A methionine on a helix of the bacterial protein KikA lay at the centre of the target site, with nonpolar side chains beside it and aspartate-bearing loops on either flank. The starting binder, a miniprotein of 71 residues, met this surface mainly with its first and third helices. All structures and binding effects described here were computed, and only experiments could confirm them.

Target sequence: MKKLLIPLIAAGSLLYLPASHAEDPCKVIMCMAGKLTGDSGGSECNSAEAAFFNIVKKNKHGFLPNHTKDARKAFLNECPDNGEGGSNQSMISQIISKYGKVRL

Starting binder sequence: QESFWEIAFKIVKEAVDDDASEKDAKKLYNKLVKKMKKSGNKKKVEFMEMFFKIFIQYYKRELKKKEKKKQ

Predicted structure:
């Protein structure tokens, strides 16, 4: 009786956590800031940079640069900010200014 | 030759493995900044000084991950 057709149930339980590829937003900020200064972070930063650029917003009319920028900024803001002093915000703003609307 | 960020991430890993205090992690980062002043790009050093708070937040998050898995 409870044996419903549940072909995709195993995948649905992942709603609790992001995909296993989720990168720490603090690491992404550090790696993207290095990119601003021309410092390759080596293999440690390859996946972090990919995580940033893989955030893309689109609709049926195509790529949405402003939505993409906002989504990328929201992701970087997930790094806990010490709040006062604004060091995270200055860095995030510089990253977003250069890379927030860039589609690879 | 390793980049600054490669060295910084290794410092975090070593500090987390040693259960270093936040104060000790700050000291290790400052040592890295001083070392890079002698051999690195001056603009990178200025960025590193701006990153201090983000580096500490990253260290705290990695330490918390270790505590959750140390069962």

The binder's Trp5, Phe9, Phe51, Ile54 and Tyr58 surrounded that methionine, the target's Met30. Each variant was made from the best design so far, called the reference, and compared with it. Substitutions always refer to the binder.

Phe9Tyr/Arg61Met was predicted to impair binding, and the variant could not be placed reliably on the target. In the reference, Phe9 of the first helix lay against the target's Lys27, Met30, Cys31, Glu44 and Cys45, while Arg61 of the third formed a salt bridge with the target's Asp24. Methionine could not supply that charge, and tyrosine added a hydroxyl to a closely packed ring. Either change could have been responsible.

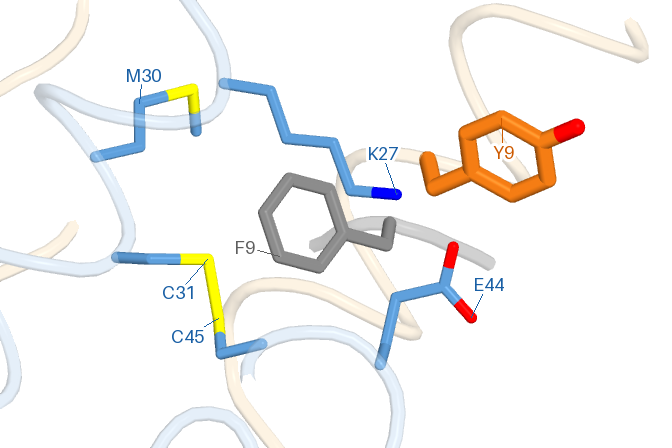
Phe9Tyr near the target's Lys27, Met30, Cys31, Glu44 and Cys45, with the old side chain gray, the new one orange and target residues blue. Only one of the repeated predictions is pictured each time, with dashes for its possible hydrogen bonds; the text goes by what most predictions agree on, which may be fewer bonds.

Trp5Tyr left predicted binding about the same. Tryptophan, in the first helix, had hydrogen bonded to the backbone of the target's Met30 and covered Met30, Gly34, Asp39 and Gly41. Tyrosine lost the hydrogen bond and the Gly41 contact but kept the rest, suggesting that the indole was dispensable.

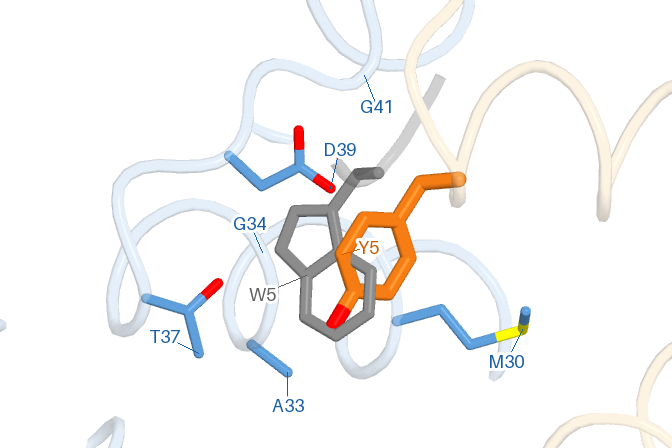
Trp5Tyr beside the target's Met30, Gly34, Asp39 and Gly41.

The Phe55Met variant was expected to be a weaker binder, and its position on the target was uncertain. Phe55, in the third helix, had only grazed the target's Met30, so direct contacts did not explain the result. The rigid ring may have supported the binder's own packing better than a flexible methionine could.

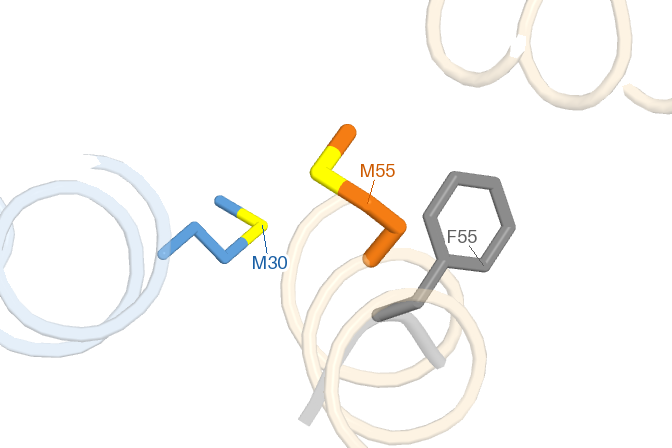
Phe55Met near the target's Met30.

With Glu6Val, predicted binding was essentially unchanged. Glu6 had rested on the target's loop at Gly41 and Gly42 without forming a salt bridge. The shorter valine reached only Gly41, and the binder's Tyr58 lost contact with the target's Cys26. The charge at position 6 apparently mattered little.

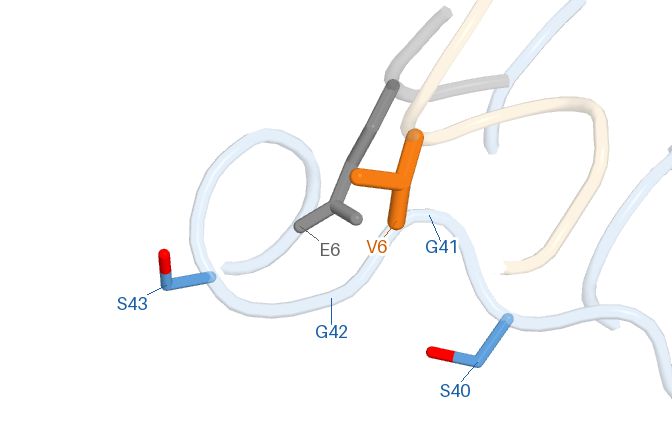
Glu6Val beside the target's Ser40, Gly41, Gly42 and Ser43.

Phe9His/Phe55Arg was predicted to impair binding and yielded no dependable model of the complex. Histidine put a more polar ring where Phe9 had met the target's Met30 and neighbouring cysteines, and arginine put a charge in place of the nonpolar Phe55. Both changes plausibly disturbed hydrophobic packing, but their effects could not be separated.

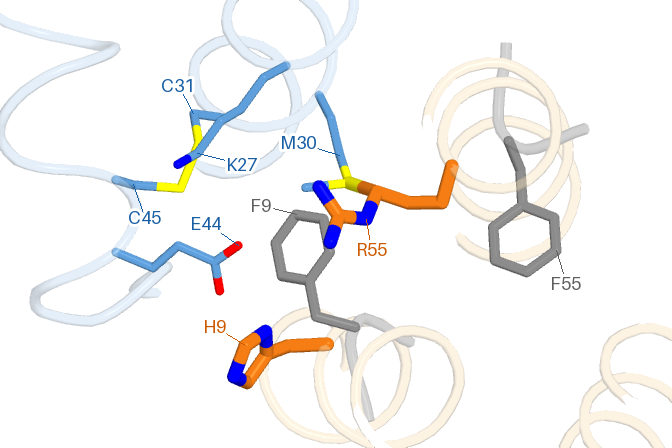
Phe9His and Phe55Arg with the target's Lys27, Met30, Cys31, Glu44 and Cys45.

Glu6Gln/Phe51Glu made no appreciable difference to predicted binding. Gln6 kept the contacts with the target's Gly41 and Gly42. In the third helix, Glu51 still touched the target's Met30, Ala33 and Met91 but no longer Ile29, while the binder's Met50 gained a contact with the target's Ser90. A carboxylate is usually costly on such a nonpolar patch, and the contacts did not make clear why it was tolerated.

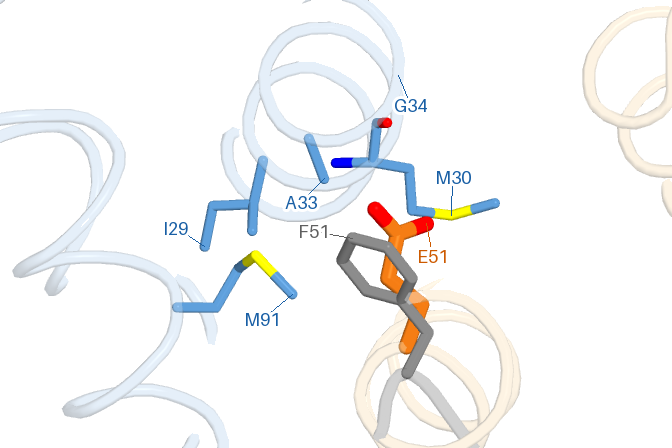
Phe51Glu facing the target's Ile29, Met30, Ala33 and Met91.

Arg61Glu was expected to give a weaker binder, and no reliable binding arrangement emerged. Besides pairing with the target's Asp24, Arg61 had lain along Cys26 and Pro80. Reversing its charge removed the salt bridge and probably introduced repulsion, especially as the binder's Glu62 was already close to the same aspartate.

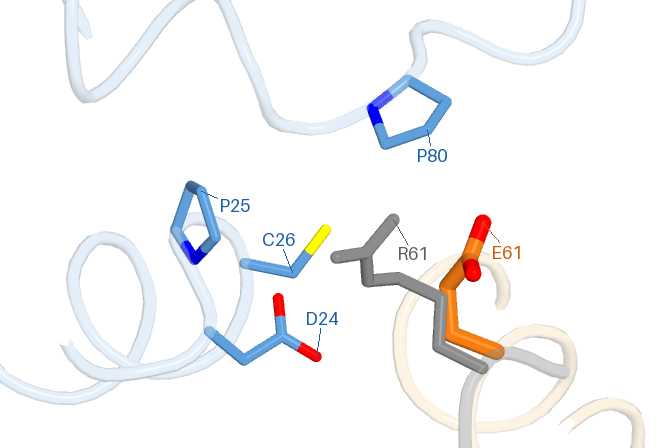
Arg61Glu near the target's Asp24, Pro25, Cys26 and Pro80.

Lys44His was predicted to impair binding, leaving the binder's placement in doubt. Lys44, in the third helix, had reached the target's Asp39 on the opposite flank of the site. Histidine is shorter and mostly uncharged at neutral pH, so it was probably a poorer partner for this acidic loop.

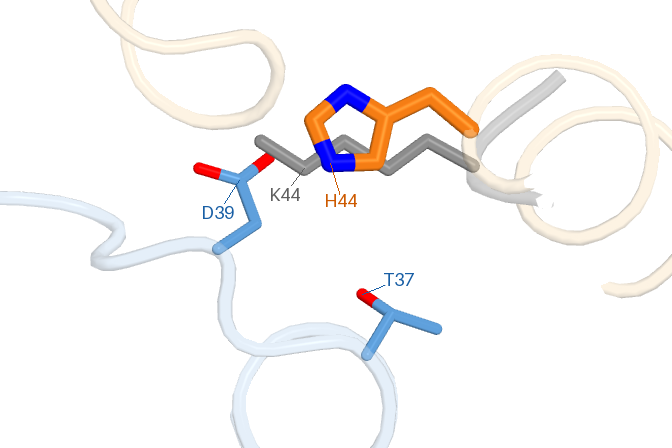
Lys44His near the target's Thr37 and Asp39, with the variant overlaid on the earlier design's pose.

The Arg61Gln variant was expected to be a weaker binder and could not be positioned with confidence. Glutamine could donate hydrogen bonds and would not repel the target's Asp24, but it lacked arginine's charge and reach. Together with the methionine and glutamate variants, this suggested that the salt bridge itself was valuable.

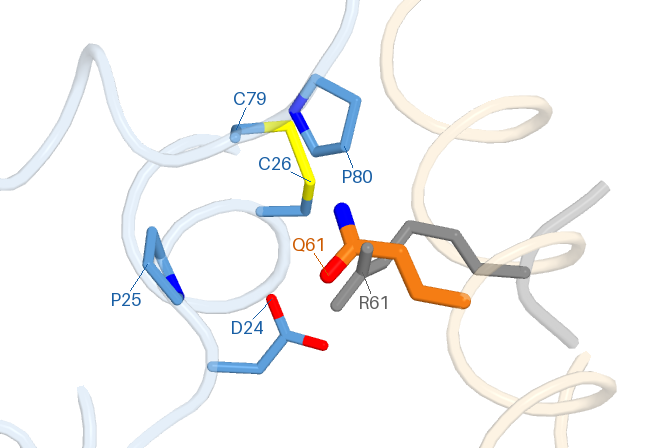
Arg61Gln near the target's Asp24, Cys26, Cys79 and Pro80.

Predicted binding stayed about level with Phe4Pro/Ile54Tyr. Proline, near the start of the first helix, only brushed the target's Asp39, as phenylalanine had. Ile54, in the third helix, had sat among the target's Cys26, Ile29, Met30, Asn88 and Met91. Tyrosine exchanged Cys26 for Cys79 and hydrogen bonded to Asn88, while the binder's Tyr58 lost its Cys26 contact. The larger ring was accommodated without evident benefit.

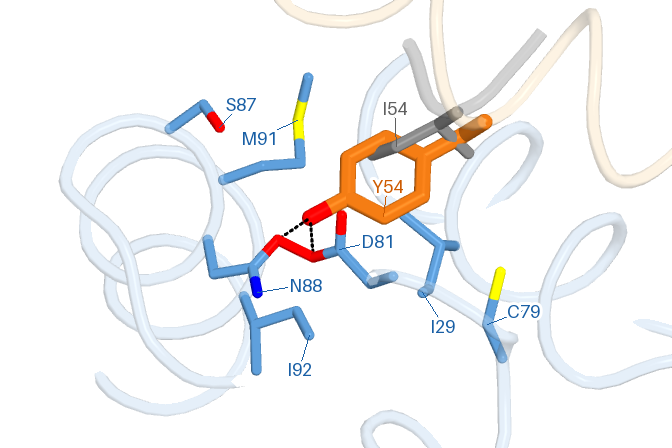
Ile54Tyr among the target's Ile29, Cys79, Asn88 and Met91.

Ser3Glu/Trp5Asp was predicted to impair binding, and the modelled complex was unreliable. Ser3, in the binder's N-terminal loop, had hydrogen bonded to the target's Asp39 and the backbone of Ser40. The substitutions removed that hydroxyl, stripped away the ring covering the target's Met30, and added negative charges near Asp39. Repulsion and lost packing could both have contributed.

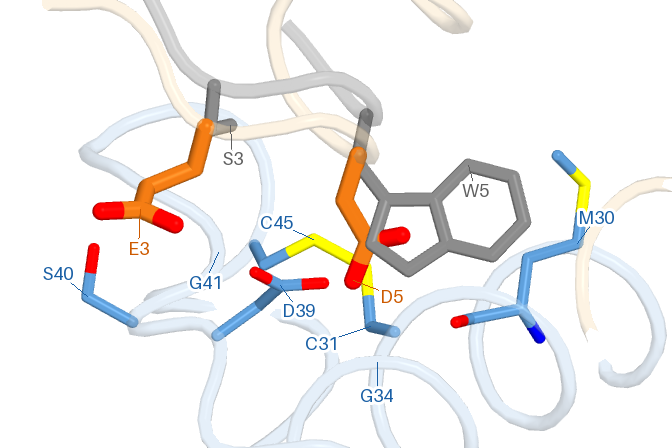
Ser3Glu and Trp5Asp near the target's Met30, Gly34, Asp39 and Ser40.

Phe9Leu/Ile54Val had little effect on predicted binding. Leu9 kept the target's Lys27, Met30 and Glu44 but fell short of Cys31 and Cys45, and Val54 gave up only Met91. Smaller nonpolar side chains seemed sufficient at both positions, perhaps because both still covered Met30. None of the variants up to this point had displaced the starting design as the reference.

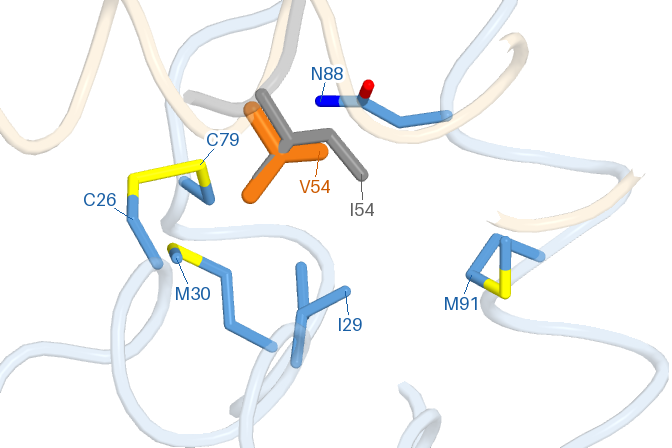
Phe9Leu/Ile54Val, showing Ile54Val among the target's Cys26, Ile29, Met30, Asn88 and Met91.

Lys53Asn/Ile54Pro was predicted to improve binding and became the reference. Lys53 had touched the target's Asn82 and hydrogen bonded to the backbone of Glu84, whereas Asn53 bonded to the backbone of Pro80 and to Asn88. Pro54 retained only the Ile29 contact. Elsewhere, the binder's Gln57 gained the target's Cys79, its Lys26 formed a salt bridge with the target's Glu84, and its Tyr58 lost the target's Cys26. Proline usually strains a helix, but here it may have let the third helix settle differently. Neither substitution was tested alone, so the gain belonged to the pair.

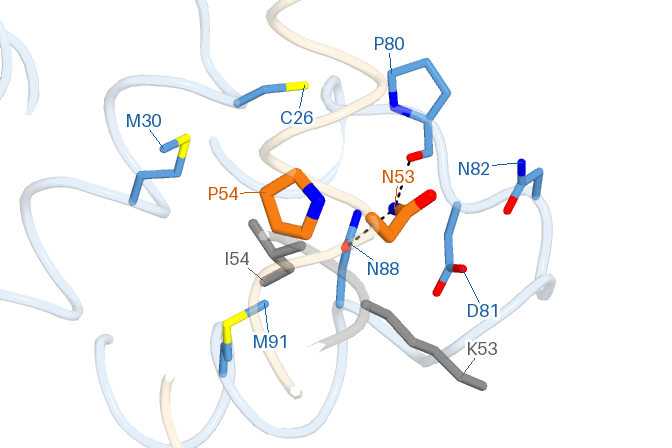
Lys53Asn and Ile54Pro near the target's Cys26, Met30, Pro80, Asn82, Asn88 and Met91.

Gln57Arg was expected to yield a weaker binder, with no trustworthy placement on the target. Gln57, one helical turn beyond Asn53, had fitted against the target's Cys26, Cys79 and Pro80. A longer, charged side chain may have been hard to accommodate against these nonpolar residues.

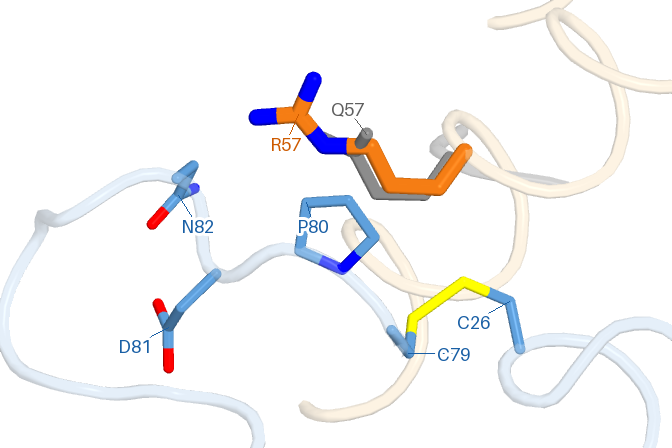
Gln57Arg beside the target's Cys26, Cys79, Pro80 and Asp81.

Ser3Thr/Trp5Leu was predicted to improve binding by a large margin and was carried forward. In the reference, Ser3 bonded only to the backbone of the target's Ser40. Thr3 kept that bond, packed against Ser40 and restored the hydrogen bond to Asp39. Leu5 retained the target's Met30 and Gly41, trading Gly34 and Asp39 for Ser40. The binder's Pro54 also reached Met30, although the Lys26 salt bridge to the target's Glu84 disappeared. A compact leucine and a branched hydroxyl side chain may together have fitted the glycine-rich loop more closely.

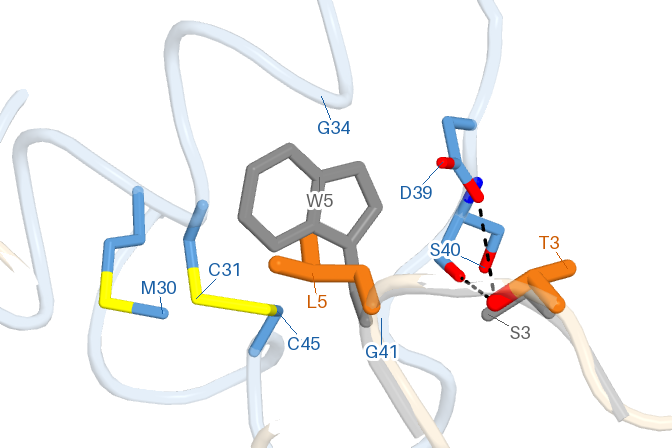
Ser3Thr and Trp5Leu beside the target's Met30, Asp39, Ser40 and Gly41.

Phe51Leu was expected to make a stronger binder and became the next reference. Leucine touched the same target residues as phenylalanine, namely Met30, Ala33 and Met91, so the contact changes lay elsewhere. The backbone of the binder's Leu5 gained a hydrogen bond to the target's Asp39, Phe47 gained Met91, and Pro54 moved from Met30 to Asn88. Less bulk at position 51 may have allowed its neighbours to seat better.

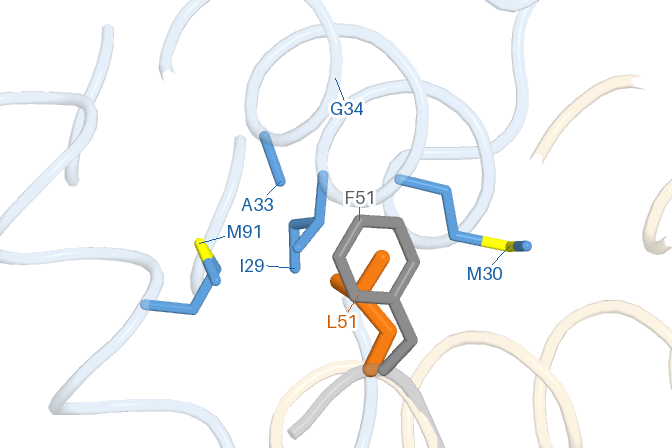
Phe51Leu facing the target's Ile29, Met30, Ala33 and Met91.

Phe55Gln/Lys66Tyr was predicted to impair binding severely. Phe55 by then rested against the target's Met30, and glutamine kept that contact. Position 66, late in the third helix, had no lasting contact with the target as either residue. Only the contact between the binder's Glu6 and the target's Gly42 was lost, which hardly explained so large an effect.

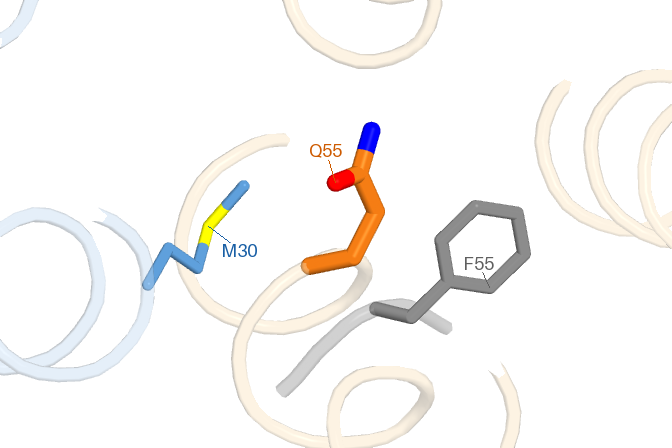
Phe55Gln/Lys66Tyr, showing Phe55Gln beside the target's Met30.

Glu46Lys/Phe55Gln left predicted binding roughly unchanged and was not retained. Position 46, in the third helix, did not engage the target steadily before or after, and Gln55 again touched the target's Met30. The binder's Tyr58 gained Met30, while its Lys44 lost a salt bridge to the target's Asp39. Glutamine at 55 was thus tolerable in this pairing. The previous loss might have involved Tyr66, or Lys46 might have compensated here.

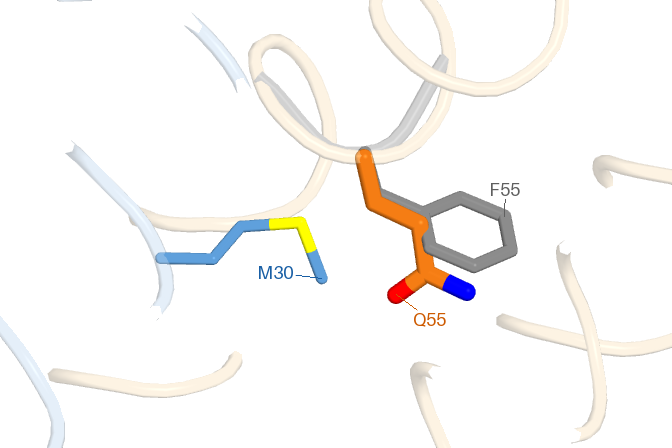
Glu46Lys/Phe55Gln, showing Phe55Gln near the target's Met30.

The best design overall carried Ser3Thr/Trp5Leu/Phe51Leu/Lys53Asn/Ile54Pro. It was expected to be a much stronger binder than the starting design, and its interface was modelled with confidence.

Final binder sequence: QETFLEIAFKIVKEAVDDDASEKDAKKLYNKLVKKMKKSGNKKKVEFMEMLFNPFIQYYKRELKKKEKKKQ

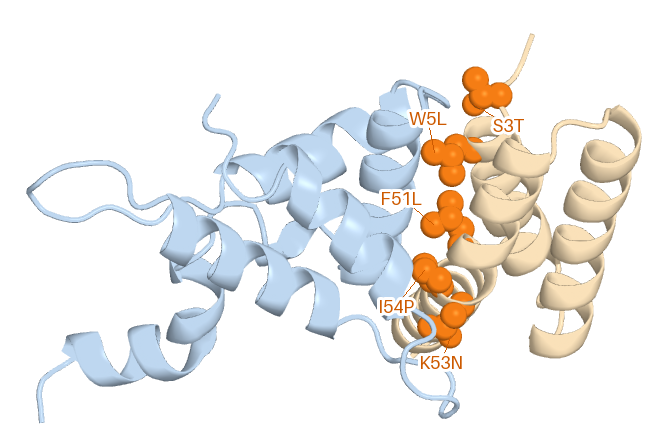
The whole final complex, with KikA pale blue, the binder pale orange and the side chains that differ from the start as orange spheres.

The predictions favored nonpolar cover of moderate size over KikA's Met30, Ala33 and Met91, supplied by the binder's Leu5, Phe9, Phe47 and Leu51, with Phe55 the safest choice alongside. On the flanks they favored long, positive side chains, with Arg61 paired to the target's Asp24 and Lys44 to its Asp39. Thr3 with Leu5 suited the target's Asp39 to Gly41 loop, while Asn53 with Pro54 and a neutral Gln57 suited the region around its Pro80 and Asn88. Position 6 was permissive, and position 54 accepted several sizes. The predictions argued against removing either flanking positive charge, placing acids together at 3 and 5, or introducing arginine at 57 or methionine at 55. More polar rings at 9 and tyrosine at 66 also warranted caution, though they were tested only alongside other substitutions.